# Fitting a Nanobody to a PIN Family Toxin

A protein surface that mixes nonpolar side chains with charges and exposed backbone poses a chemical problem: a binder must cover the oily parts without stranding polar groups away from water. The target here, a putative PIN family toxin component of a toxin-antitoxin system from Bacillota, presents such a surface.

Target sequence: MRIMIDTNVLISAILFPGSSPTITLQKVIEKHNLVLCSHIIDEVHIVFERKFPEKIKNLERFLSKLSYELVYTPLDIEMNKYPQIRDNGDLPILVSAILADVDIIITGDKDFQSIEIEKPIVLTPREFLNIY

Starting nanobody (VHH) sequence: EVQLVESGGGLVQTGGSLRLSCTASGSLIRRLFMGWYRQVPGTQYELVAGILPNGATDYEDSVKGRFTISRDNAKNTLYLQMNSLKPEDTGMYYCAGLRRGEGEASWGQGTQVTVSS

Computed backbone of the complex, before any changes:
Amino acid sequence: MRIMIDTNVLISAILFPGSSPTITLQKVIEKHNLVLCSHIIDEVHIVFERKFPEKIKNLERFLSKLSYELVYTPLDIEMNKYPQIRDNGDLPILVSAILADVDIIITGDKDFQSIEIEKPIVLTPREFLNIY
Amino acid sequence: EVQLVESGGGLVQTGGSLRLSCTASGSLIRRLFMGWYRQVPGTQYELVAGILPNGATDYEDSVKGRFTISRDNAKNTLYLQMNSLKPEDTGMYYCAGLRRGEGEASWGQGTQVTVSS
Repeated sequence: MRIMIDTNVLISAILFPGSSPTITLQKVIEKHNLVLCSHIIDEVHIVFERKFPEKIKNLERFLSKLSYELVYTPLDIEMNKYPQIRDNGDLPILVSAILADVDIIITGDKDFQSIEIEKPIVLTPREFLNIY
Repeated sequence: EVQLVESGGGLVQTGGSLRLSCTASGSLIRRLFMGWYRQVPGTQYELVAGILPNGATDYEDSVKGRFTISRDNAKNTLYLQMNSLKPEDTGMYYCAGLRRGEGEASWGQGTQVTVSS
């Protein structure tokens, strides 16, 4: 399956070896196909520049070795074409996943979990690891 | 609470077929994240086939093209059709299901599949 992992899960996977996010990322790479959008990559850089500036070289090495498909997030998003989402900051990720036709988004964000769409399916890391 | 009961295991010769069934209670299967697991003796548990609530399926490489996961929402039952069985498919087969918001998946008791040469 083609699986998108959101910004916070990816950051947690980088920072906390042996954690549920890290195990999730490893399983996606090994058994599935990781998809990341340009918006996620940008957000990860912003968070590391702001909160973990001493780890930016580690981030760049991690990303350079990570096996993933990069998809580009549209610059102009017509909000009325897509399901309503409480936090508009999450819309670029949702839209990227829909346009890239991914099967799954993995996120802990409850706003994503409340969306009623047929594809992609939204799972938490725990829900994914329990079954898939 | 979700409860799962497997059936349909048994002894079959190489090249044979079996259909496993998993009847759910306590939830509608169309709302569950579900899959079939197996444990071949001396190995770890592995996901053989998975099905998403939207009906999308995925298979372990070793069974792709031979096994088919499906469901009957009216009977609240998940199936695994196993064709072209091999001795290496011998193991205990489990149905697993998770309702959104639950902390742990529910598992059935397992059904034994034995493939003779």

Plausible as they may be, all structures and binding effects here are computed, not measured. Numbering runs sequentially along each chain and follows no antibody scheme.

In the starting model, binder F33 in CDR1 and L98 in CDR3 rest against the target helix bearing E127, N130 and I131. Binder L52 in CDR2 meets target M1, I104, I121 and Y132. Each mutant is built from and compared with the reference, the best design so far.

## P53I and N54D

With P53I and N54D, the binder is expected to bind far less tightly. In the reference, P53 grazes target I121 and Y132, while N54 lies against I121 and hydrogen-bonds to the target's E118 backbone. The mutant has no reliable pose. Aspartate may be repelled by E118, or losing proline may loosen the loop.

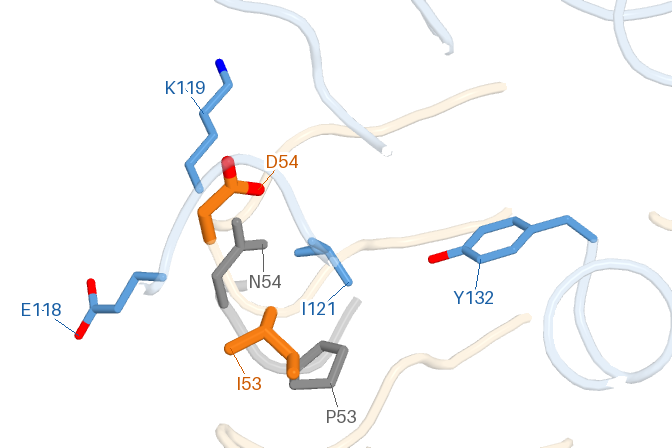
N54D and P53I near target E118, K119, I121 and Y132, with old side chains gray, new ones orange and target residues blue. The close-ups each come from a single predicted structure, whose polar contacts are dashed; the description keeps to bonds found in a majority of the models.

## F33L and D58L

F33L and D58L are predicted to leave binding about the same. L33 keeps the ring's contacts with target L123, E127 and Y132 and adds I131. L58 still meets target M1 and also reaches H32 and Y132. Binder A105, however, loses its backbone hydrogen bond to target N130, perhaps offsetting the extra packing. Neither replacement is kept.

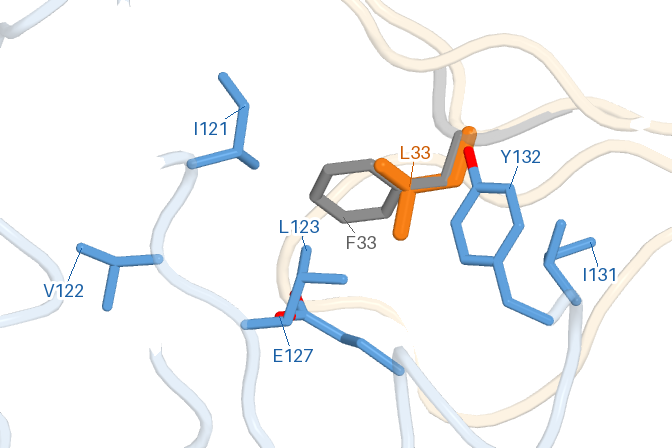
F33L beside target L123, E127, I131 and Y132.

## F33S, P53E, T57I and E104D

In the modelled complex, the F33S, P53E, T57I and E104D mutant binds far less favorably than the reference. Of the original residues, only F33 makes substantial contact, with target L123, E127 and Y132. Serine probably cannot cover that patch, although four replacements and an uncertain pose leave the cause open.

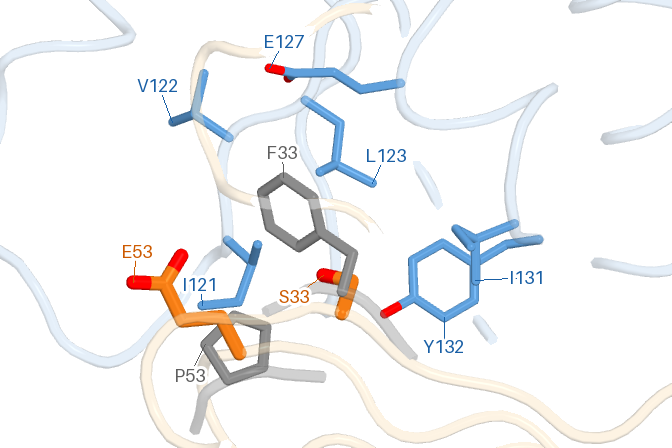
F33S and P53E laid onto the reference pose, near target I121, L123, E127 and Y132.

## G35L, I51M, G97A and L98Q

With G35L, I51M, G97A and L98Q, binding is expected to be much weaker. Both glycines lie at the edge of target I131, I51 bonds through its backbone to target Y132, and L98 covers part of the helix. No dependable pose emerges. Larger residues may crowd the glycine sites, and glutamine brings polarity next to I131.

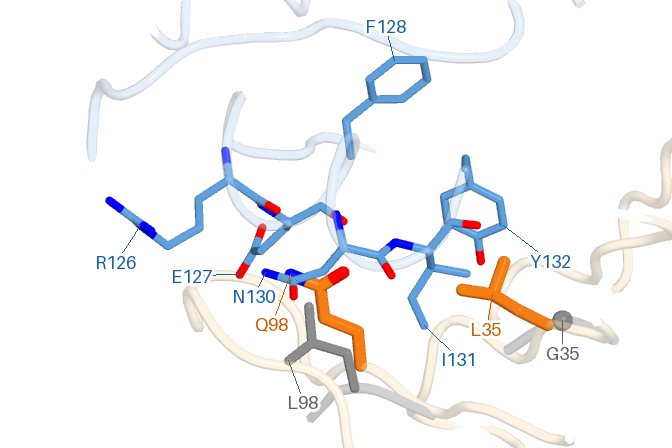
L98Q and G35L laid onto the reference pose, near target E127, N130, I131 and Y132.

## T57W and L98Q

T57W and L98Q are predicted to make the nanobody bind far worse. T57 only brushes target M1, whereas L98 sits against target E127, N130 and I131. The mutant cannot be placed with confidence. Losing leucine's nonpolar surface is a plausible cause, but so is the bulk of tryptophan.

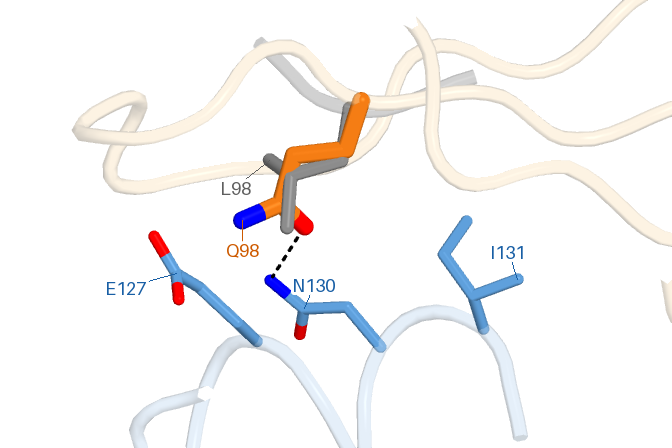
L98Q beside target E127, N130 and I131.

## F33Y and N54Y

As modelled, the F33Y and N54Y mutant binds much less favorably than the reference. One replacement adds a hydroxyl to the ring facing target L123, E127 and Y132. The other exchanges the amide bonded to the target's E118 backbone for a large ring. Either could crowd the interface, but the pose is too uncertain to tell.

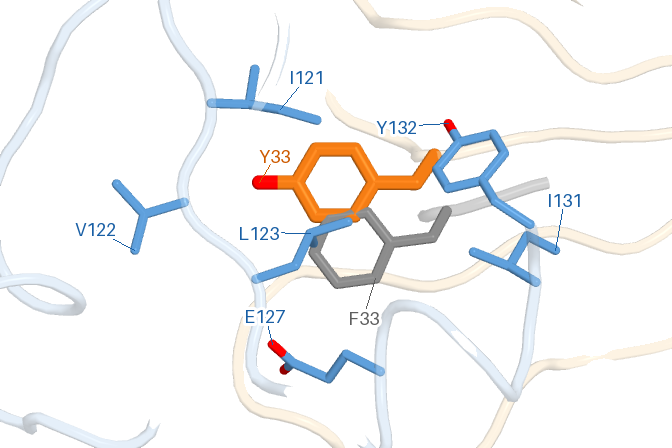
F33Y beside target L123, E127, I131 and Y132.

## L52G, N54L, D58N and L98F

With L52G, N54L, D58N and L98F, the binder is expected to hold the target far less tightly. Glycine removes the side chain spanning target M1, I104, I121 and Y132, and L54 cannot repeat asparagine's hydrogen bond. N58 drops a charge near target M1, while F98 adds bulk at the helix. The pose is unresolved, and these effects cannot be separated.

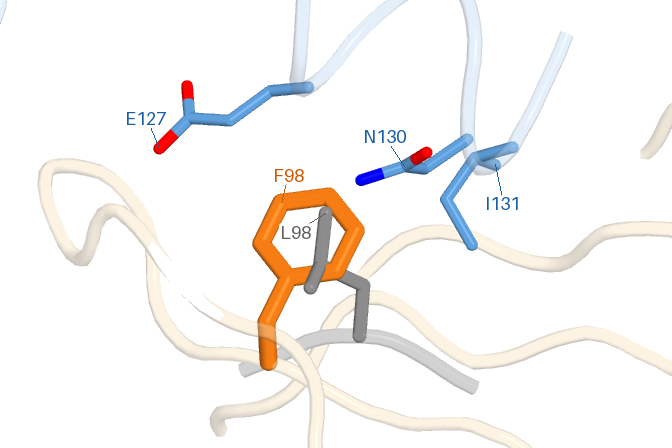
L98F beside target E127, N130 and I131.

## F33Y, L52I, L98P and R100K

F33Y, L52I, L98P and R100K make predicted binding far worse. In the reference, R100 pairs with target E127 and hydrogen-bonds to the V122 backbone, a double role that lysine may not manage. Proline could distort CDR3, and even the conservative Y33 and I52 change the shape of packing residues. No trustworthy pose is available to distinguish these explanations.

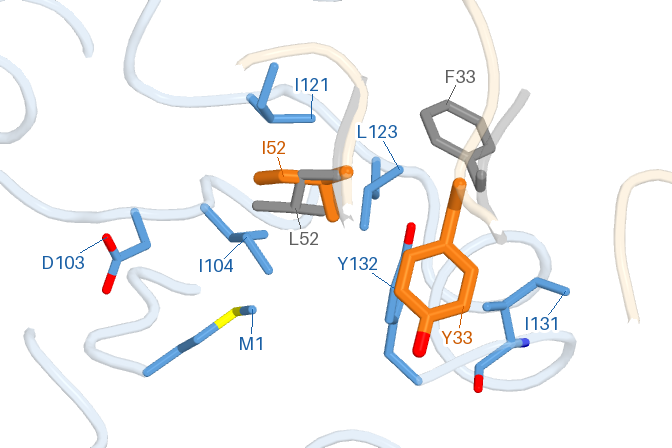
F33Y and L52I laid onto the reference pose, near target M1, I104, I121, L123 and Y132.

## N54S and A105L

In the computed complex, the N54S and A105L mutant binds more favorably than the reference. S54 gives up the bond to the target's E118 backbone and rests against K119. L105 loses alanine's backbone bond to target N130 and only skims N130 and I131.

Elsewhere, binder P53 settles against target I121, binder A56 meets target M1, and binder E104 forms a salt bridge with target R126. Binder F33 leaves target L123, E127 and Y132 and now lies on I131. The gain may therefore come from a resettling of the interface, which cannot be credited to either replacement alone. Both pass into the new reference.

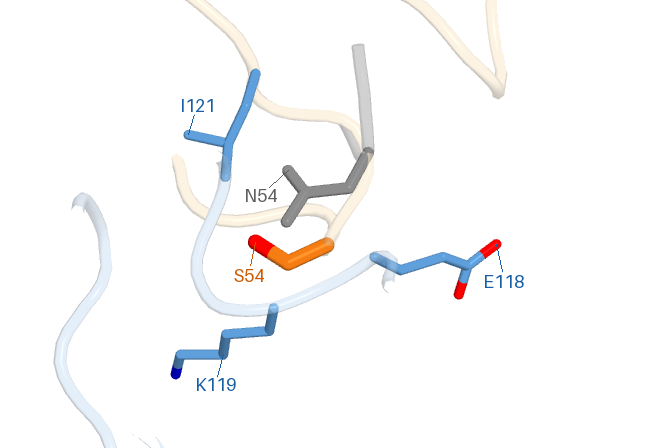
N54S beside target E118, K119 and I121.

## R30I and L98H

With R30I and L98H, much looser binding is expected. R30 forms a salt bridge with target E118, whereas I30 finds no lasting partner. H98 retains packing against target E127 and I131 and adds a hydrogen bond to E127. Binder R100 gains contact with target Q113 and V122, but binder E104 loses its bridge to target R126. The lost charge pairs may outweigh the gains.

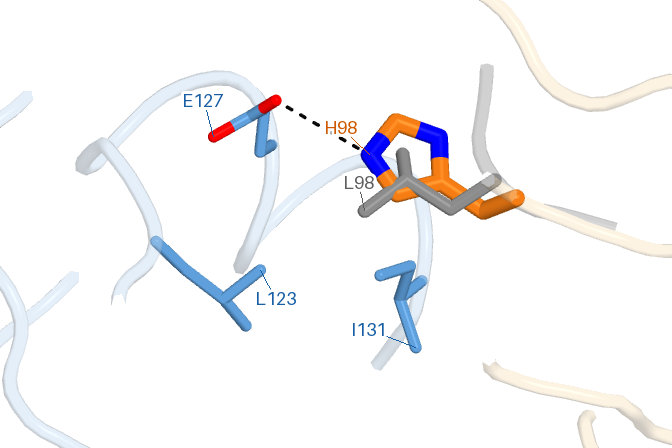
L98H beside target L123, E127 and I131.

## L52R, S54Q, E102Q and E104Y

L52R, S54Q, E102Q and E104Y are predicted to worsen binding greatly. Arginine puts a charge where leucine meets nonpolar target M1, I104 and I121, and Q54 needs more room beside target K119. The other replacements remove acids near target R126, including its salt bridge partner. Any of these might explain the lack of a settled pose.

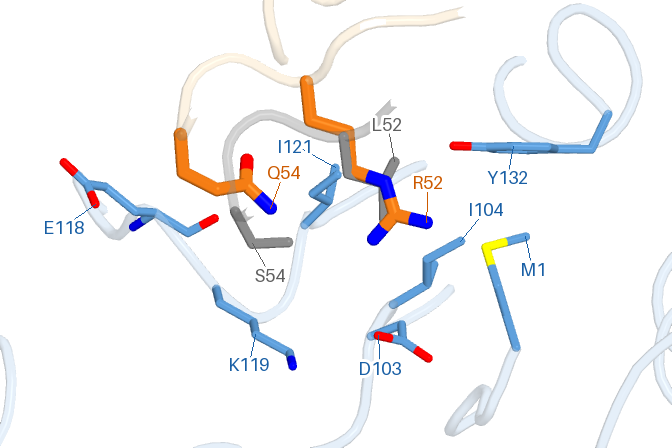
L52R and S54Q near target M1, I104, K119 and I121.

## F33Y, S54G, L98T and G103D

Modelled with the target, the F33Y, S54G, L98T and G103D mutant binds far less favorably than the reference. F33 and L98 both cover target I131, S54 touches target K119, and the G103 backbone bonds to target N130. The new pose is unreliable, but added polarity near I131 or altered loop flexibility could be responsible.

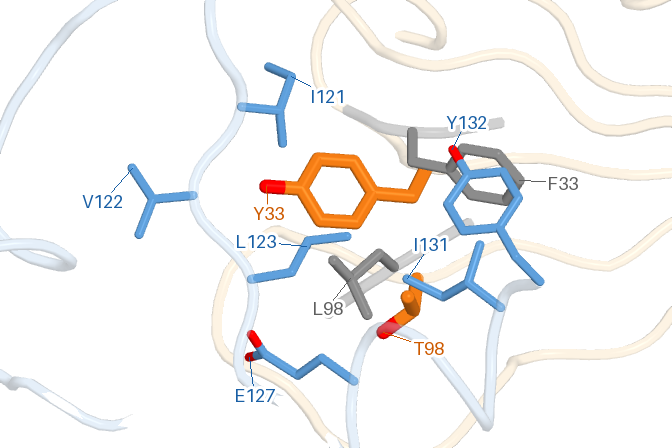
F33Y and L98T near target L123, E127, I131 and Y132.

## F33N and S54H

With F33N and S54H, the binder is expected to bind much less tightly. A small amide replaces the ring on target I131, and a ring replaces the small serine beside target K119. No clear pose results, so lost nonpolar packing and crowding both remain possible causes.

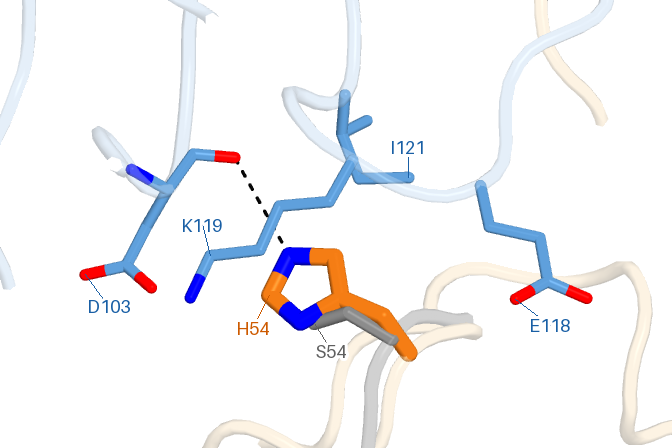
S54H beside target D103, E118, K119 and I121.

## L98S, R100D, E102W and G103N

L98S, R100D, E102W and G103N make the nanobody a far worse predicted binder. The packing of L98 against target E127 and I131 disappears, as does the bond from G103 to target N130. The binder adopts a different pose, in which D100 grazes target K55 and the other new residues make no steady contact. This suggests that CDR3 helps to position the binder.

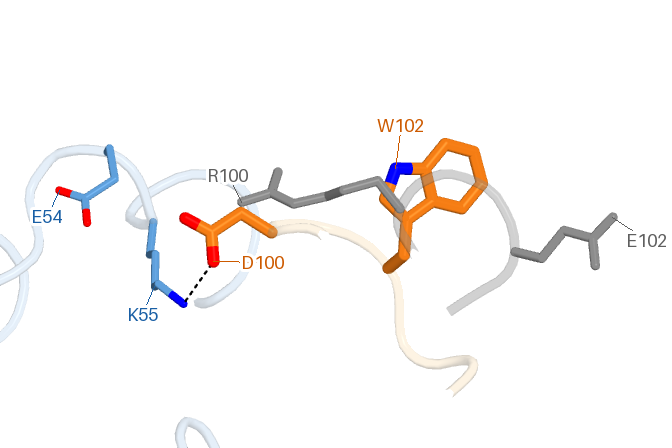
R100D and E102W near target E54 and K55, with the old binder laid onto the new pose.

## L52E and L105M

In the model, the L52E and L105M mutant binds much less favorably than the reference. Its pose is undetermined. L105 makes only light contact with the target, so suspicion falls mainly on E52: a carboxylate would be costly to bury against target M1, I104 and I121, where leucine sits.

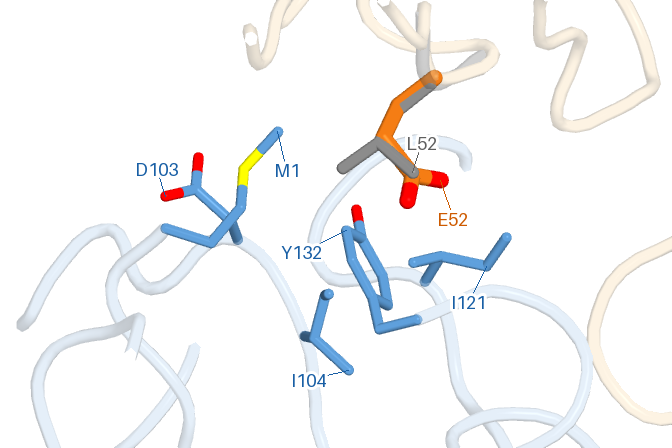
L52E laid onto the reference pose, near target M1, D103, I104 and I121.

## R31F, L32Q, A56K and E104D

With R31F, L32Q, A56K and E104D, the binder is expected to bind more tightly. Position 31 has no steady contact before or after, but Q32 gains a hydrogen bond to the target's V122 backbone. K56 keeps the contact with target M1 and adds a salt bridge to target D103, a pairing suited to lysine's hydrocarbon stem and charged tip. D104 trades the bridge to target R126 for a hydrogen bond to N130.

Binder L105 now presses against target I131, while binder L52 loses target I104. The new polar contacts plausibly contribute, though none is tested alone. All four replacements enter the reference.

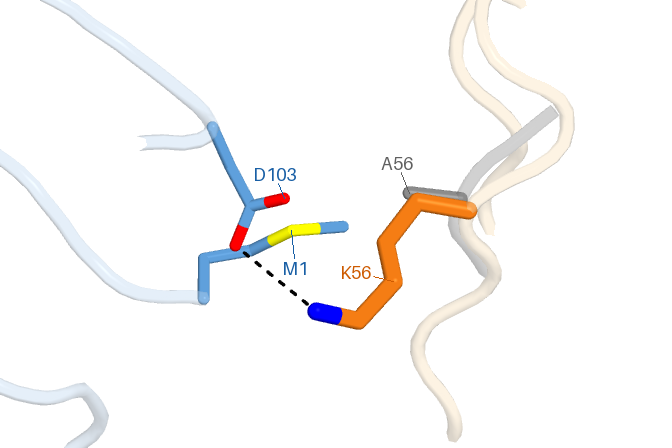
A56K beside target M1 and D103.

## S54H and D58V

S54H and D58V are predicted to make binding far worse. H54 keeps the contact with target K119 and adds a hydrogen bond to the E118 backbone, while V58 meets target M1 as aspartate does. These contacts do not explain the loss, and the reference stands.

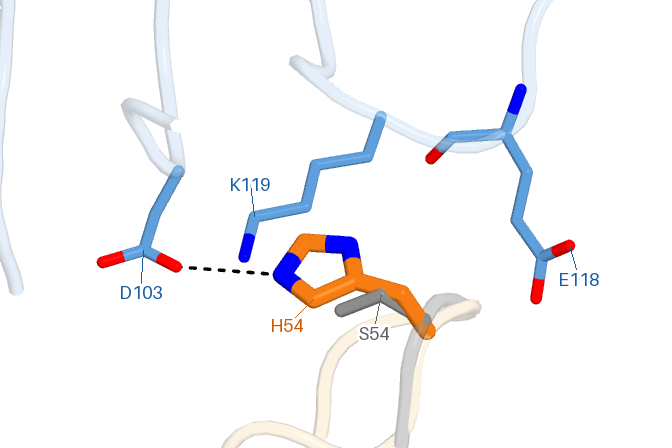
S54H beside target D103, E118 and K119.

## The final design and what the target favors

The best design carries R31F, L32Q, N54S, A56K, E104D and A105L. It is predicted to bind far better than the starting nanobody, and its interface is modelled with confidence.

Final sequence: EVQLVESGGGLVQTGGSLRLSCTASGSLIRFQFMGWYRQVPGTQYELVAGILPSGKTDYEDSVKGRFTISRDNAKNTLYLQMNSLKPEDTGMYYCAGLRRGEGDLSWGQGTQVTVSS

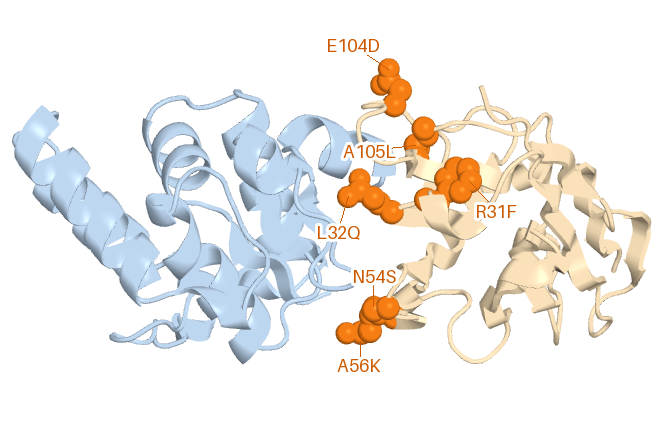
The final complex, with the target pale blue, the binder pale orange and side chains that differ from the start as orange spheres.

The predictions favor nonpolar cover for two target patches. Binder L52 and P53 cover the patch formed by target M1 and I121. At the helix, binder F33 and L105 lie on target I131 and binder L98 on target E127. The framework contributes too, with L47 against target Y132 and Y37 bonded to the target's I131 backbone.

Around these patches, the predictions favor polar groups with partners. Binder Q32 and R100 bond to the target backbone at V122 and I115, respectively, and binder K56 pairs with target D103. Binder D104 and the G103 backbone engage target N130, while a small serine at binder position 54 fits beside target K119.

The models argue against charge at binder position 52, polar groups at 33, bulky residues at 54, and replacement of L98 or G103. Each of these appears only alongside other replacements, so they are cautions drawn from recurring patterns, and their individual costs remain unknown.